Researcher: The target is an acylphosphatase from Methanospirillum, possibly just one domain of the protein.

Its sequence is MNTNKKKIVIRGSKVHEVGYRVFLLNCALKAGLSGFSASNQISPEYTQIINVCIEGDNDSIKDFEKEIRENWLVKALVDEISTHPYNKRVINIQDFIQLLYIEILNRALHF

The starting minibinder is MKLSEYGGEIFLLSLAYHPDIEEIRNDPNAIVLLKDKDGITIVPASEVDIEDLEIAKENFDKIA

Here is the predicted structure of the unmutated complex.
Amino acid sequence: MNTNKKKIVIRGSKVHEVGYRVFLLNCALKAGLSGFSASNQISPEYTQIINVCIEGDNDSIKDFEKEIRENWLVKALVDEISTHPYNKRVINIQDFIQLLYIEILNRALHF
Amino acid sequence: MKLSEYGGEIFLLSLAYHPDIEEIRNDPNAIVLLKDKDGITIVPASEVDIEDLEIAKENFDKIA
């Protein structure tokens, strides 16, 4: 089975600290992606950025893009979602789930 | 359970996305962490009052 990879960049005035990475993870699971990561990036011009790397078959990628473009995260203020070809390794989605949970737990314990 | 009486910080811990707070309470994998001066307590989300669960969700969103 052939898979494709994409990088999706979410930009907006409020996309951090609103639960967006968990929302995106659930969209990825619903779409059936085999690879997924989401990371926050700090921008110098008040723009918040989420870098999303995905891997899956073409139908799964299409379903994921549709889900994230058609469903609104109420607390977020999104300006742009752009999609790019990607040729680097994408972490397996189950491994990302484990890493994200560890990160969140550690941050809750040090909050 | 009314966790706000303990005077600590409360956090939802769940990677399942639920748009409605009632759905979080019904998720058997969702838990709430209470952190106060005496330590850490973990309870199922189903045992937490809605008002407190909303606070726990807000705090979770800040770190998720």
């Amino acid at each position: 089975m052939n898979t494709n990879k994409k990088k999706i960049v979410i930009r907006g005035s409020k996309v951090h600290e609103v639960g967006y990475r968990v929302f995106l993870l659930n969209c990825a699971l619903k779409a059936g992606l085999s690879g997924f990561s989401a990371s926050n990036q700090i921008s110098p011009e008040y723009t918040q950025i989420i870098n999303v790397c995905i891997e899956g078959d073409n139908d799964s990628i299409k379903d994921f893009e549709k889900e994230i473009r058609e469903n609104w995260l109420v607390k977020a203020l999104v300006d742009e979602i752009s999609t790019h070809p990607y040729n680097k390794r994408v972490i397996n989605i189950q491994d990302f789930i484990q890493l994200l949970y560890i990160e969140i737990l550690n941050r809750a314990l040090h909050f | 359970m009314k966790l706000s009486e303990y005077g600590g910080e409360i956090f939802l811990l769940s990677l399942a996305y639920h748009p409605d707070i009632e759905e979080i309470r019904n998720d058997p994998n969702a838990i709430v962490l209470l952190k106060d001066k005496d330590g850490i307590t973990i309870v199922p989300a189903s045992e937490v009052d809605i008002e407190d669960l909303e606070i726990a969700k807000e705090n979770f969103d800040k770190i998720a």

Where is the site?

Modeller: It spans two helical stretches of the target, Tyr20 to Asn26 and Ile97 to Leu109, and nearby loop residues, including Val18, Gly19 and Leu73. All structures and outcomes here come from computation, not from measured affinities.

Researcher: The first trial makes p.Glu9Ala and p.Lys62Tyr in the binder. Is the variant predicted to bind more strongly or more weakly?

Modeller: Much more weakly, with no reliable placement on the target. Originally, Glu9 in the first strand rests on target Phe111, and Lys62 in the second helix grazes target Glu17, Arg107 and Phe111. This trial cannot separate the two edits.

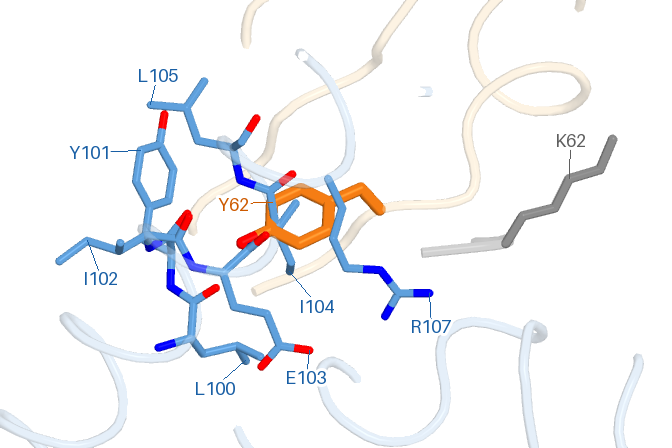
Binder p.Lys62Tyr overlaid on the earlier pose near target Leu100 to Leu105 and Arg107, with the old side chain gray, the new one orange and target residues blue. These views use one predicted model apiece and draw its polar contacts as dashes; the description keeps to bonds found in a majority of the models.

Researcher: Do p.Tyr17Leu and p.Lys35Met improve or worsen predicted binding?

Modeller: They worsen it, and the pose becomes uncertain. The binder's loop residue Tyr17 had touched target Phe23, Asn26 and Leu73, while Lys35, in the second strand, hydrogen-bonded to the backbone of target Leu109. Losing either the ring or the amine could matter.

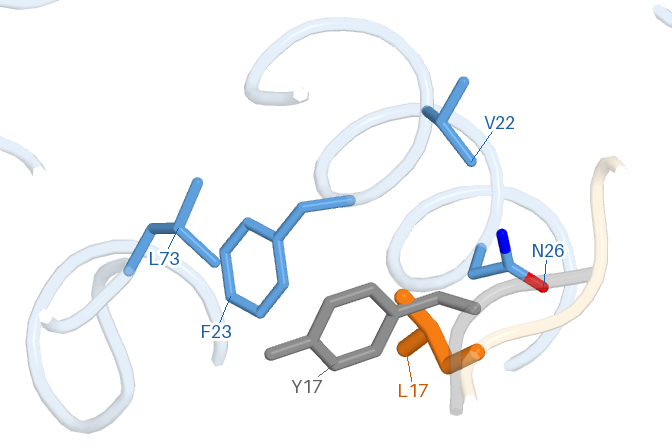
Binder p.Tyr17Leu beside target Val22, Phe23, Asn26 and Leu73.

Researcher: How do p.Leu15Tyr and p.Asp61Leu affect the computed favourability of binding?

Modeller: It drops sharply, leaving no dependable pose. Binder Leu15, in a loop, had nestled among target Leu25, Ile97, Leu100 and Tyr101, where tyrosine may be too bulky. Asp61, in the second helix, had backbone hydrogen bonds to target Val18 and Gly19, plus a salt bridge to Lys75 that leucine cannot make.

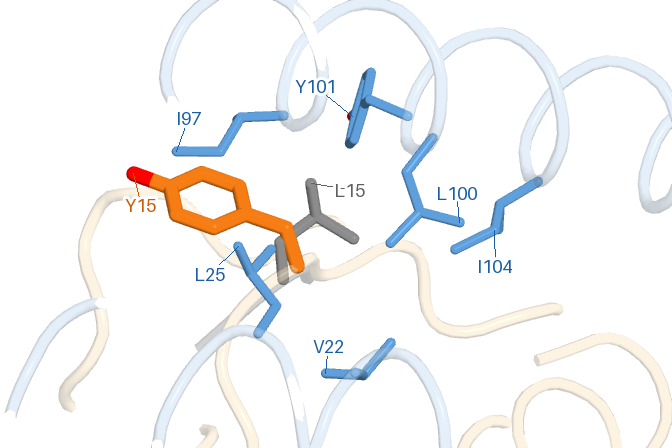
Binder p.Leu15Tyr among target Val22, Leu25, Ile97, Leu100, Tyr101 and Ile104.

Researcher: Would p.Lys35Arg, p.Ile40Phe and p.Phe60Arg make a stronger or weaker binder?

Modeller: A stronger one by prediction, so all three carry forward. Arg35 hydrogen-bonds to the backbone of target Ala108 and Phe111 instead of Leu109, using a group with more donors than lysine offers. Phe40, in the third strand, keeps contact with target Leu109, and Arg60, in the second helix, with Val22 and Ile104. Binder Leu13 now meets target Tyr101 and Leu105, and binder Leu33 meets Leu109, though binder Ile63 loses some contacts. No single edit can take the credit.

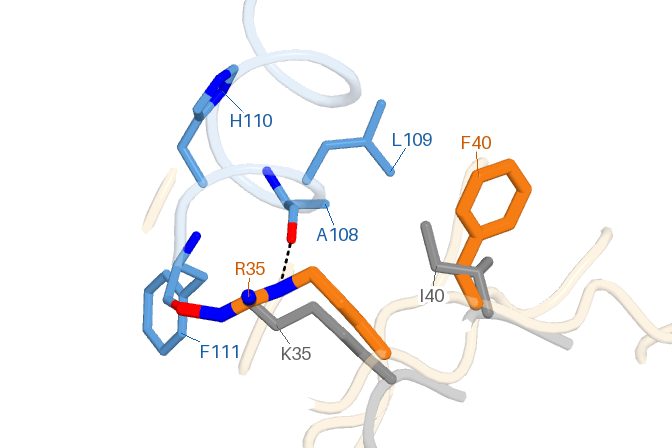
Binder p.Lys35Arg and p.Ile40Phe beside target Ala108 to Phe111.

Researcher: Does p.Arg35Met help or hurt?

Modeller: It hurts predicted binding. Methionine lies against target Ala108 and Leu109 but loses arginine's hydrogen bonds, and binder Leu33 leaves Leu109. This suggests that the end of the target helix wants a donor for its exposed carbonyls.

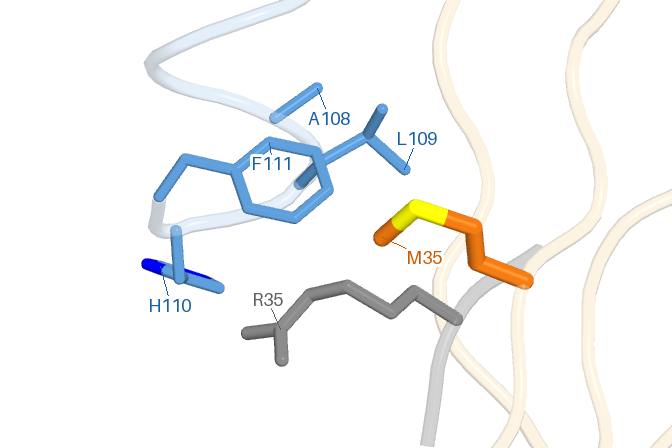
Binder p.Arg35Met beside target Ala108 to Phe111.

Researcher: How does binding favourability respond to p.Phe11Tyr and p.Leu15Val?

Modeller: It rises in the prediction, and both join the running best. In the first strand, Tyr11 keeps target Ala108 but releases Phe111. Val15 retains target Leu25, Leu100 and Tyr101, giving up Ile97 and a backbone hydrogen bond to Asn26. Binder Arg35 shifts from target Phe111 to a hydrogen bond with His110. Valine may fit more comfortably, but neither edit is isolated.

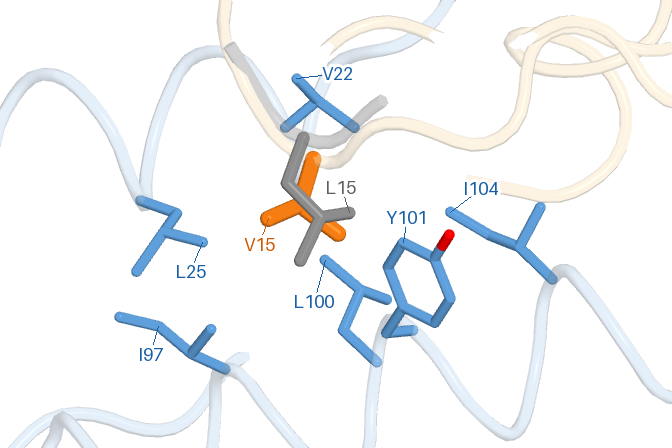
Binder p.Leu15Val among target Val22, Leu25, Ile97, Leu100, Tyr101 and Ile104.

Researcher: With p.Tyr17Phe and p.Arg60Phe, is the binder stronger or weaker than the running best?

Modeller: Far weaker in the prediction, with an unresolved position. Tyr17 had covered target Val22, Phe23, Asn26 and Leu73, and Arg60 had touched Val22 and Ile104. Both edits remove polar groups, but the starting design accommodates Phe60, so the cause is unclear.

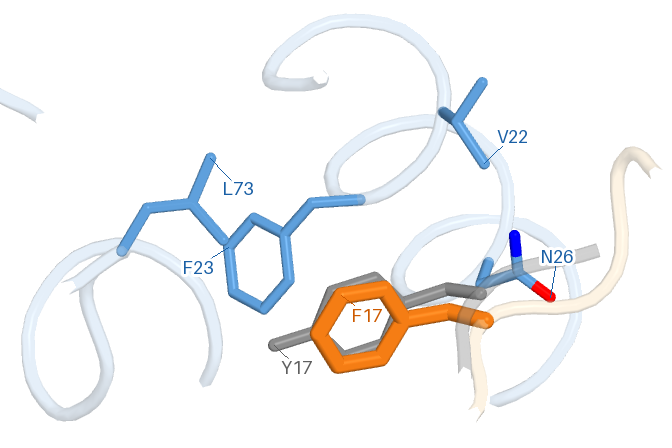
Binder p.Tyr17Phe beside target Val22, Phe23, Asn26 and Leu73.

Researcher: Do p.Glu9Lys, p.Leu12Phe and p.Asp61Leu improve or worsen things?

Modeller: They greatly worsen predicted binding, and no trustworthy complex emerges. Glu9 had hydrogen-bonded to target His110, Leu12 in the same strand had brushed Ile104, and Asp61 had lain against Val18 and Gly19. Charge reversal, added bulk and a lost carboxylate are all possible causes.

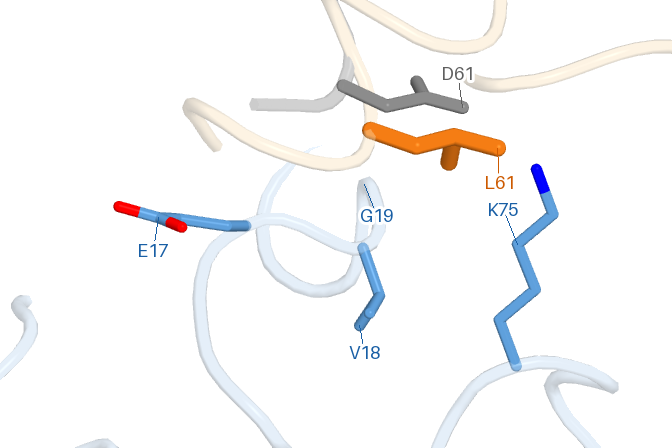
Binder p.Asp61Leu overlaid on the earlier pose near target Glu17, Val18, Gly19 and Lys75.

Researcher: What does p.Lys62Tyr alone do to binding favourability?

Modeller: The prediction is essentially unchanged, so Lys62 stays. Tyrosine hydrogen-bonds to target Glu17, which lysine only skimmed, while binder Arg35 trades target His110 for Phe111. An extra bond need not bring a net gain.

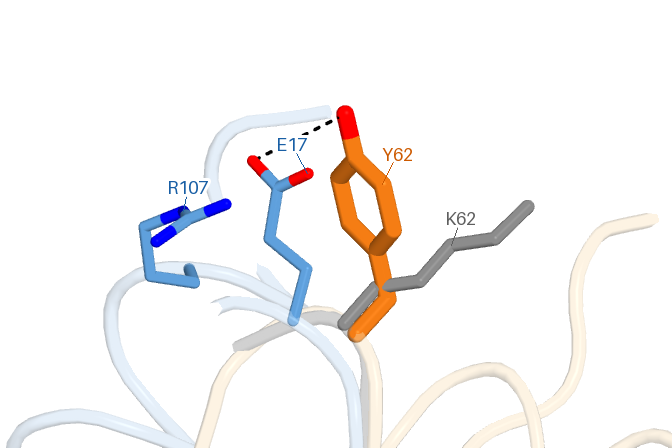
Binder p.Lys62Tyr near target Glu17 and Arg107.

Researcher: Is the p.Val15Ser variant a stronger binder or a weaker one?

Modeller: Much weaker, as modelled. Serine keeps target Leu100 but loses Leu25 and Tyr101. A small polar side chain probably leaves this hydrophobic pocket underfilled.

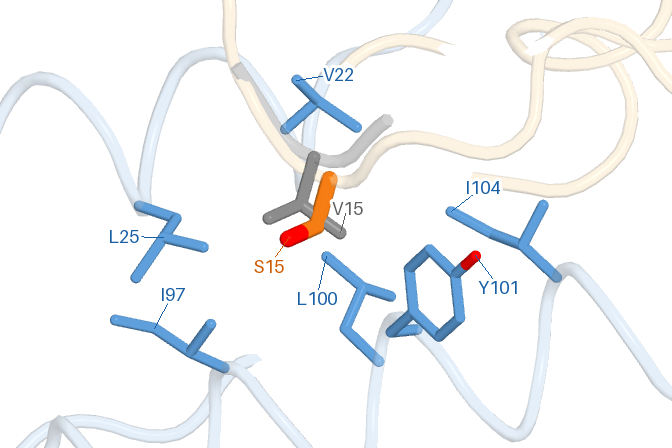
Binder p.Val15Ser among target Val22, Leu25, Ile97, Leu100, Tyr101 and Ile104.

Researcher: Do p.Tyr11Phe, p.Val15Ala and p.Asp61Pro help or harm binding?

Modeller: The predicted harm is large, and the placement is unreliable. Tyr11 had touched target Ala108, where phenylalanine also sat earlier. Alanine may underfill Val15's pocket, and proline removes the backbone NH at a position that hydrogen-bonds to target Val18 and Gly19. Their shares of the loss are unknown.

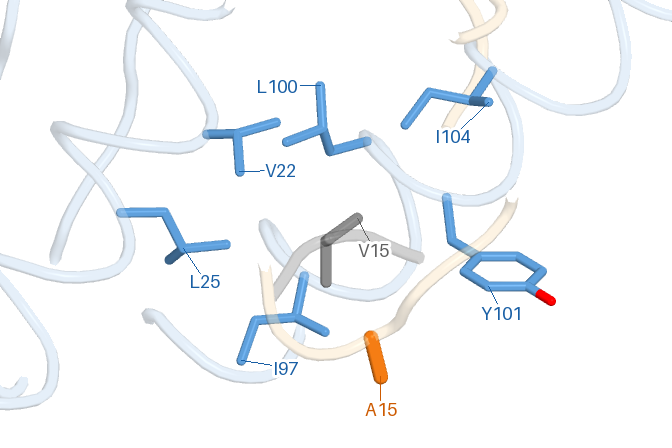
Binder p.Val15Ala overlaid on the earlier pose among target Val22, Leu25, Ile97, Leu100, Tyr101 and Ile104.

Researcher: How does p.Tyr17Leu alone affect favourability?

Modeller: The computed favourability falls. Leucine touches target Asn26 and bonds to it through the backbone, but loses Val22, Phe23 and Leu73. Tyrosine's broad ring apparently spans a patch that leucine cannot.

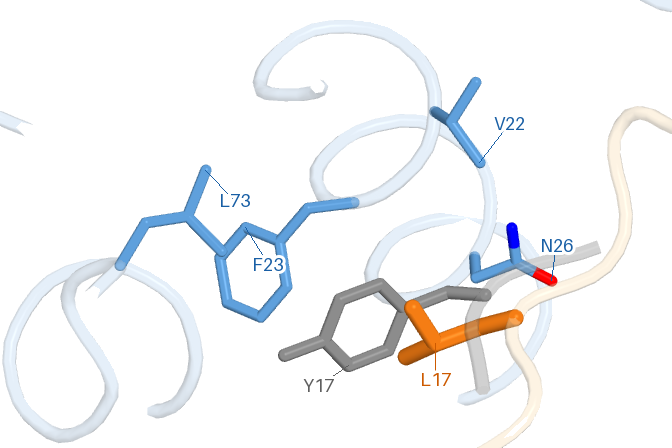
Binder p.Tyr17Leu near target Val22, Phe23, Asn26 and Leu73.

Researcher: Does p.Tyr17Leu with p.Ala64Arg give a stronger or weaker binder?

Modeller: A far weaker one by prediction, without a settled pose. The terminal Ala64 had backbone hydrogen bonds to target Arg21 and Val22 and touched Ile104. The loss exceeds that from Leu17 alone, so arginine probably adds harm, perhaps through crowding or repulsion from target Arg21.

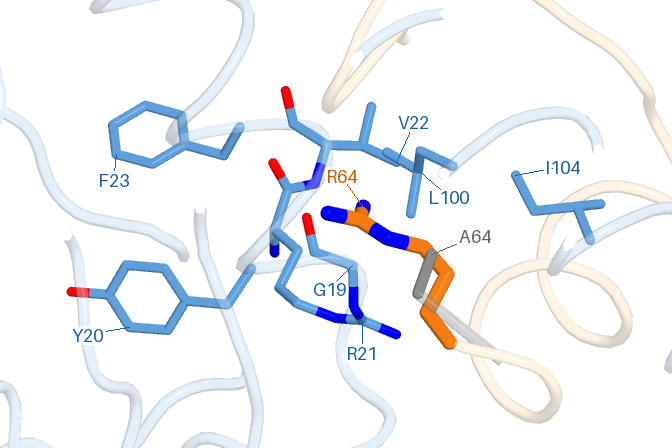
Binder p.Ala64Arg overlaid on the earlier pose near target Gly19 to Phe23, Leu100 and Ile104.

Researcher: Does p.Val15Phe improve or worsen binding?

Modeller: It worsens it greatly in the prediction. The ring reaches target Val22 and Ile104, and the backbone bonds to Asn26, but contact with Leu25 goes. Binder Arg60 and Ala64 lose target Ile104, and binder Leu33 loses Leu109. The extra bulk seems to unseat other parts of the interface.

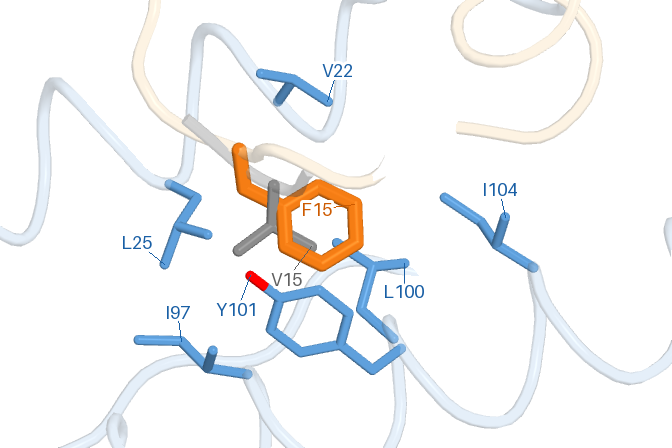
Binder p.Val15Phe among target Val22, Leu25, Ile97, Leu100, Tyr101 and Ile104.

Researcher: How is favourability affected by p.Asp36Thr?

Modeller: It goes up in the prediction, and the edit is kept. Neither side chain at this second-strand position makes lasting target contact, so the interface does not explain the gain. Threonine generally suits strands better than aspartate, which might help the fold.

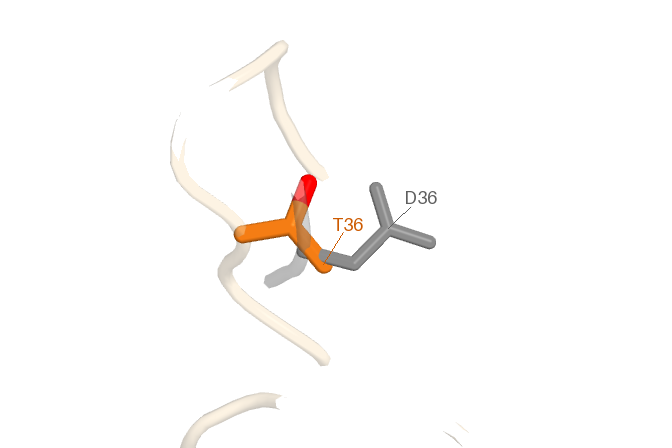
Binder p.Asp36Thr, with no target residue close enough to show.

Researcher: Is the variant with p.Glu9Leu and p.Phe40Tyr stronger or weaker?

Modeller: Neither; predicted binding is about equal, and neither edit carries forward. Position 9 now has no persistent target contact with either residue. Tyr40 still rests on target Leu109 and adds a hydrogen bond to its backbone, while binder Glu58 loses a salt bridge to target Lys75. These changes may cancel.

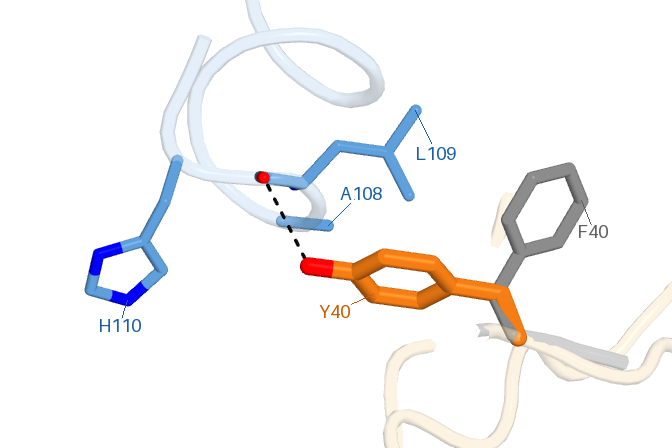
Binder p.Phe40Tyr beside target Ala108, Leu109 and His110.

Researcher: Does p.Ile31Thr help or hurt?

Modeller: It helps predicted binding and joins the running best. In the second strand, both residues only graze target Tyr101. Threonine keeps the branched shape with more polarity, but the contacts offer no explanation.

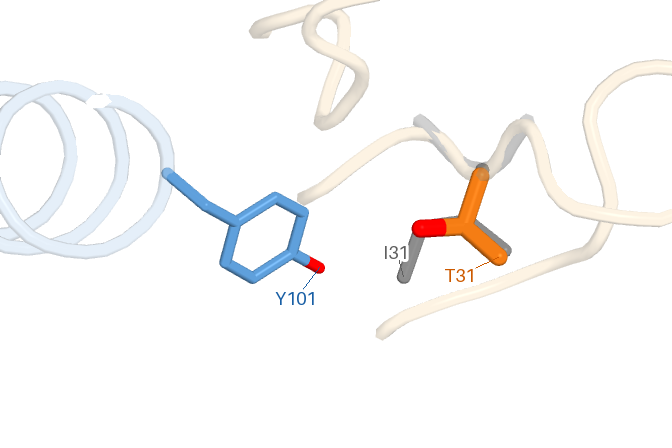
Binder p.Ile31Thr near target Tyr101.

Researcher: What happens to favourability with p.Asp61Val, p.Lys62Arg and p.Ala64Met?

Modeller: It falls steeply in the prediction, and the pose is in doubt. Asp61 had bonded to the backbone of target Val18 and Gly19, and Ala64 to that of Arg21, while Lys62 was peripheral. Branching at 61 or bulk at 64 could disturb this close approach.

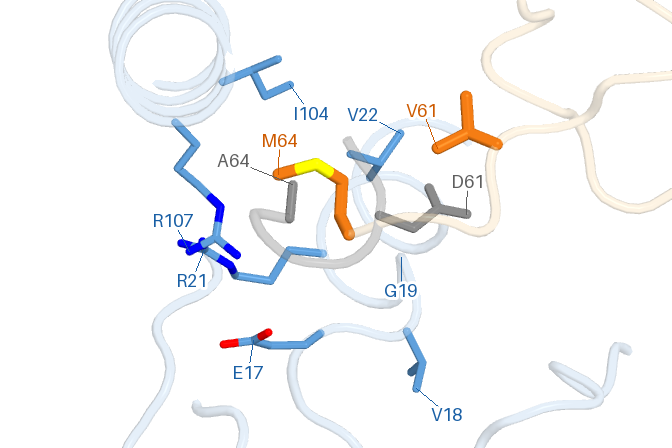
Binder p.Asp61Val and p.Ala64Met near target Glu17 to Gly19, Arg21, Val22, Ile104 and Arg107.

Researcher: Do p.Tyr17Phe, p.Arg35Lys and p.Asp61Glu give a stronger or weaker binder?

Modeller: A weaker one, as modelled. Phe17 loses target Val22 but gains a backbone bond to Asn26. Lys35 still touches target Leu109 and His110, without arginine's hydrogen bonds to Ala108 and His110. Glu61 keeps its backbone bonds and adds a salt bridge to target Lys75. The gains apparently fail to offset the losses.

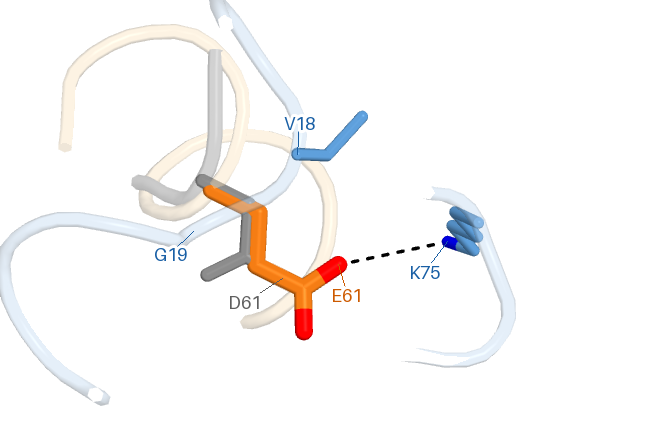
Binder p.Asp61Glu near target Val18, Gly19 and Lys75.

Researcher: Which design is best overall?

Modeller: The one combining p.Phe11Tyr, p.Leu15Val, p.Ile31Thr, p.Lys35Arg, p.Asp36Thr, p.Ile40Phe and p.Phe60Arg. It is predicted to bind far better than the start, with a confidently modelled interface.

Its sequence is MKLSEYGGEIYLLSVAYHPDIEEIRNDPNATVLLRTKDGFTIVPASEVDIEDLEIAKENRDKIA

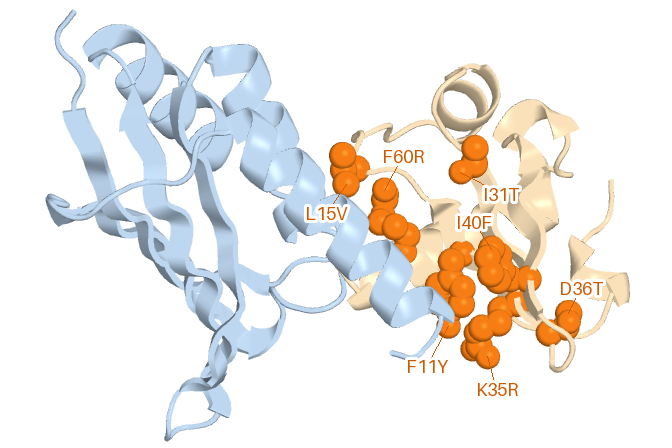
The final complex, with the target pale blue, the binder pale orange and side chains that differ from the start as orange spheres.

Researcher: What does this target want from a binder?

Modeller: The predictions favor a medium-sized hydrophobic residue at binder position 15, such as valine, against target Leu25, Leu100 and Tyr101. They favor tyrosine at 17 across target Val22, Phe23, Asn26 and Leu73, and arginine at 35 to hydrogen-bond with target Ala108 and His110. Binder Tyr11, Leu13, Leu33 and Phe40 supply nonpolar surface along the target helix from Tyr101 to Leu109. Binder Arg60 and Ile63 flank target Ile104, while Asp61 and Ala64 hold the target backbone at Val18, Gly19 and Arg21.

The predictions argue against serine or phenylalanine at 15, leucine at 17 and methionine at 35. Nonpolar replacements at 61 and larger residues at 64 also look risky, although they appear only alongside other edits.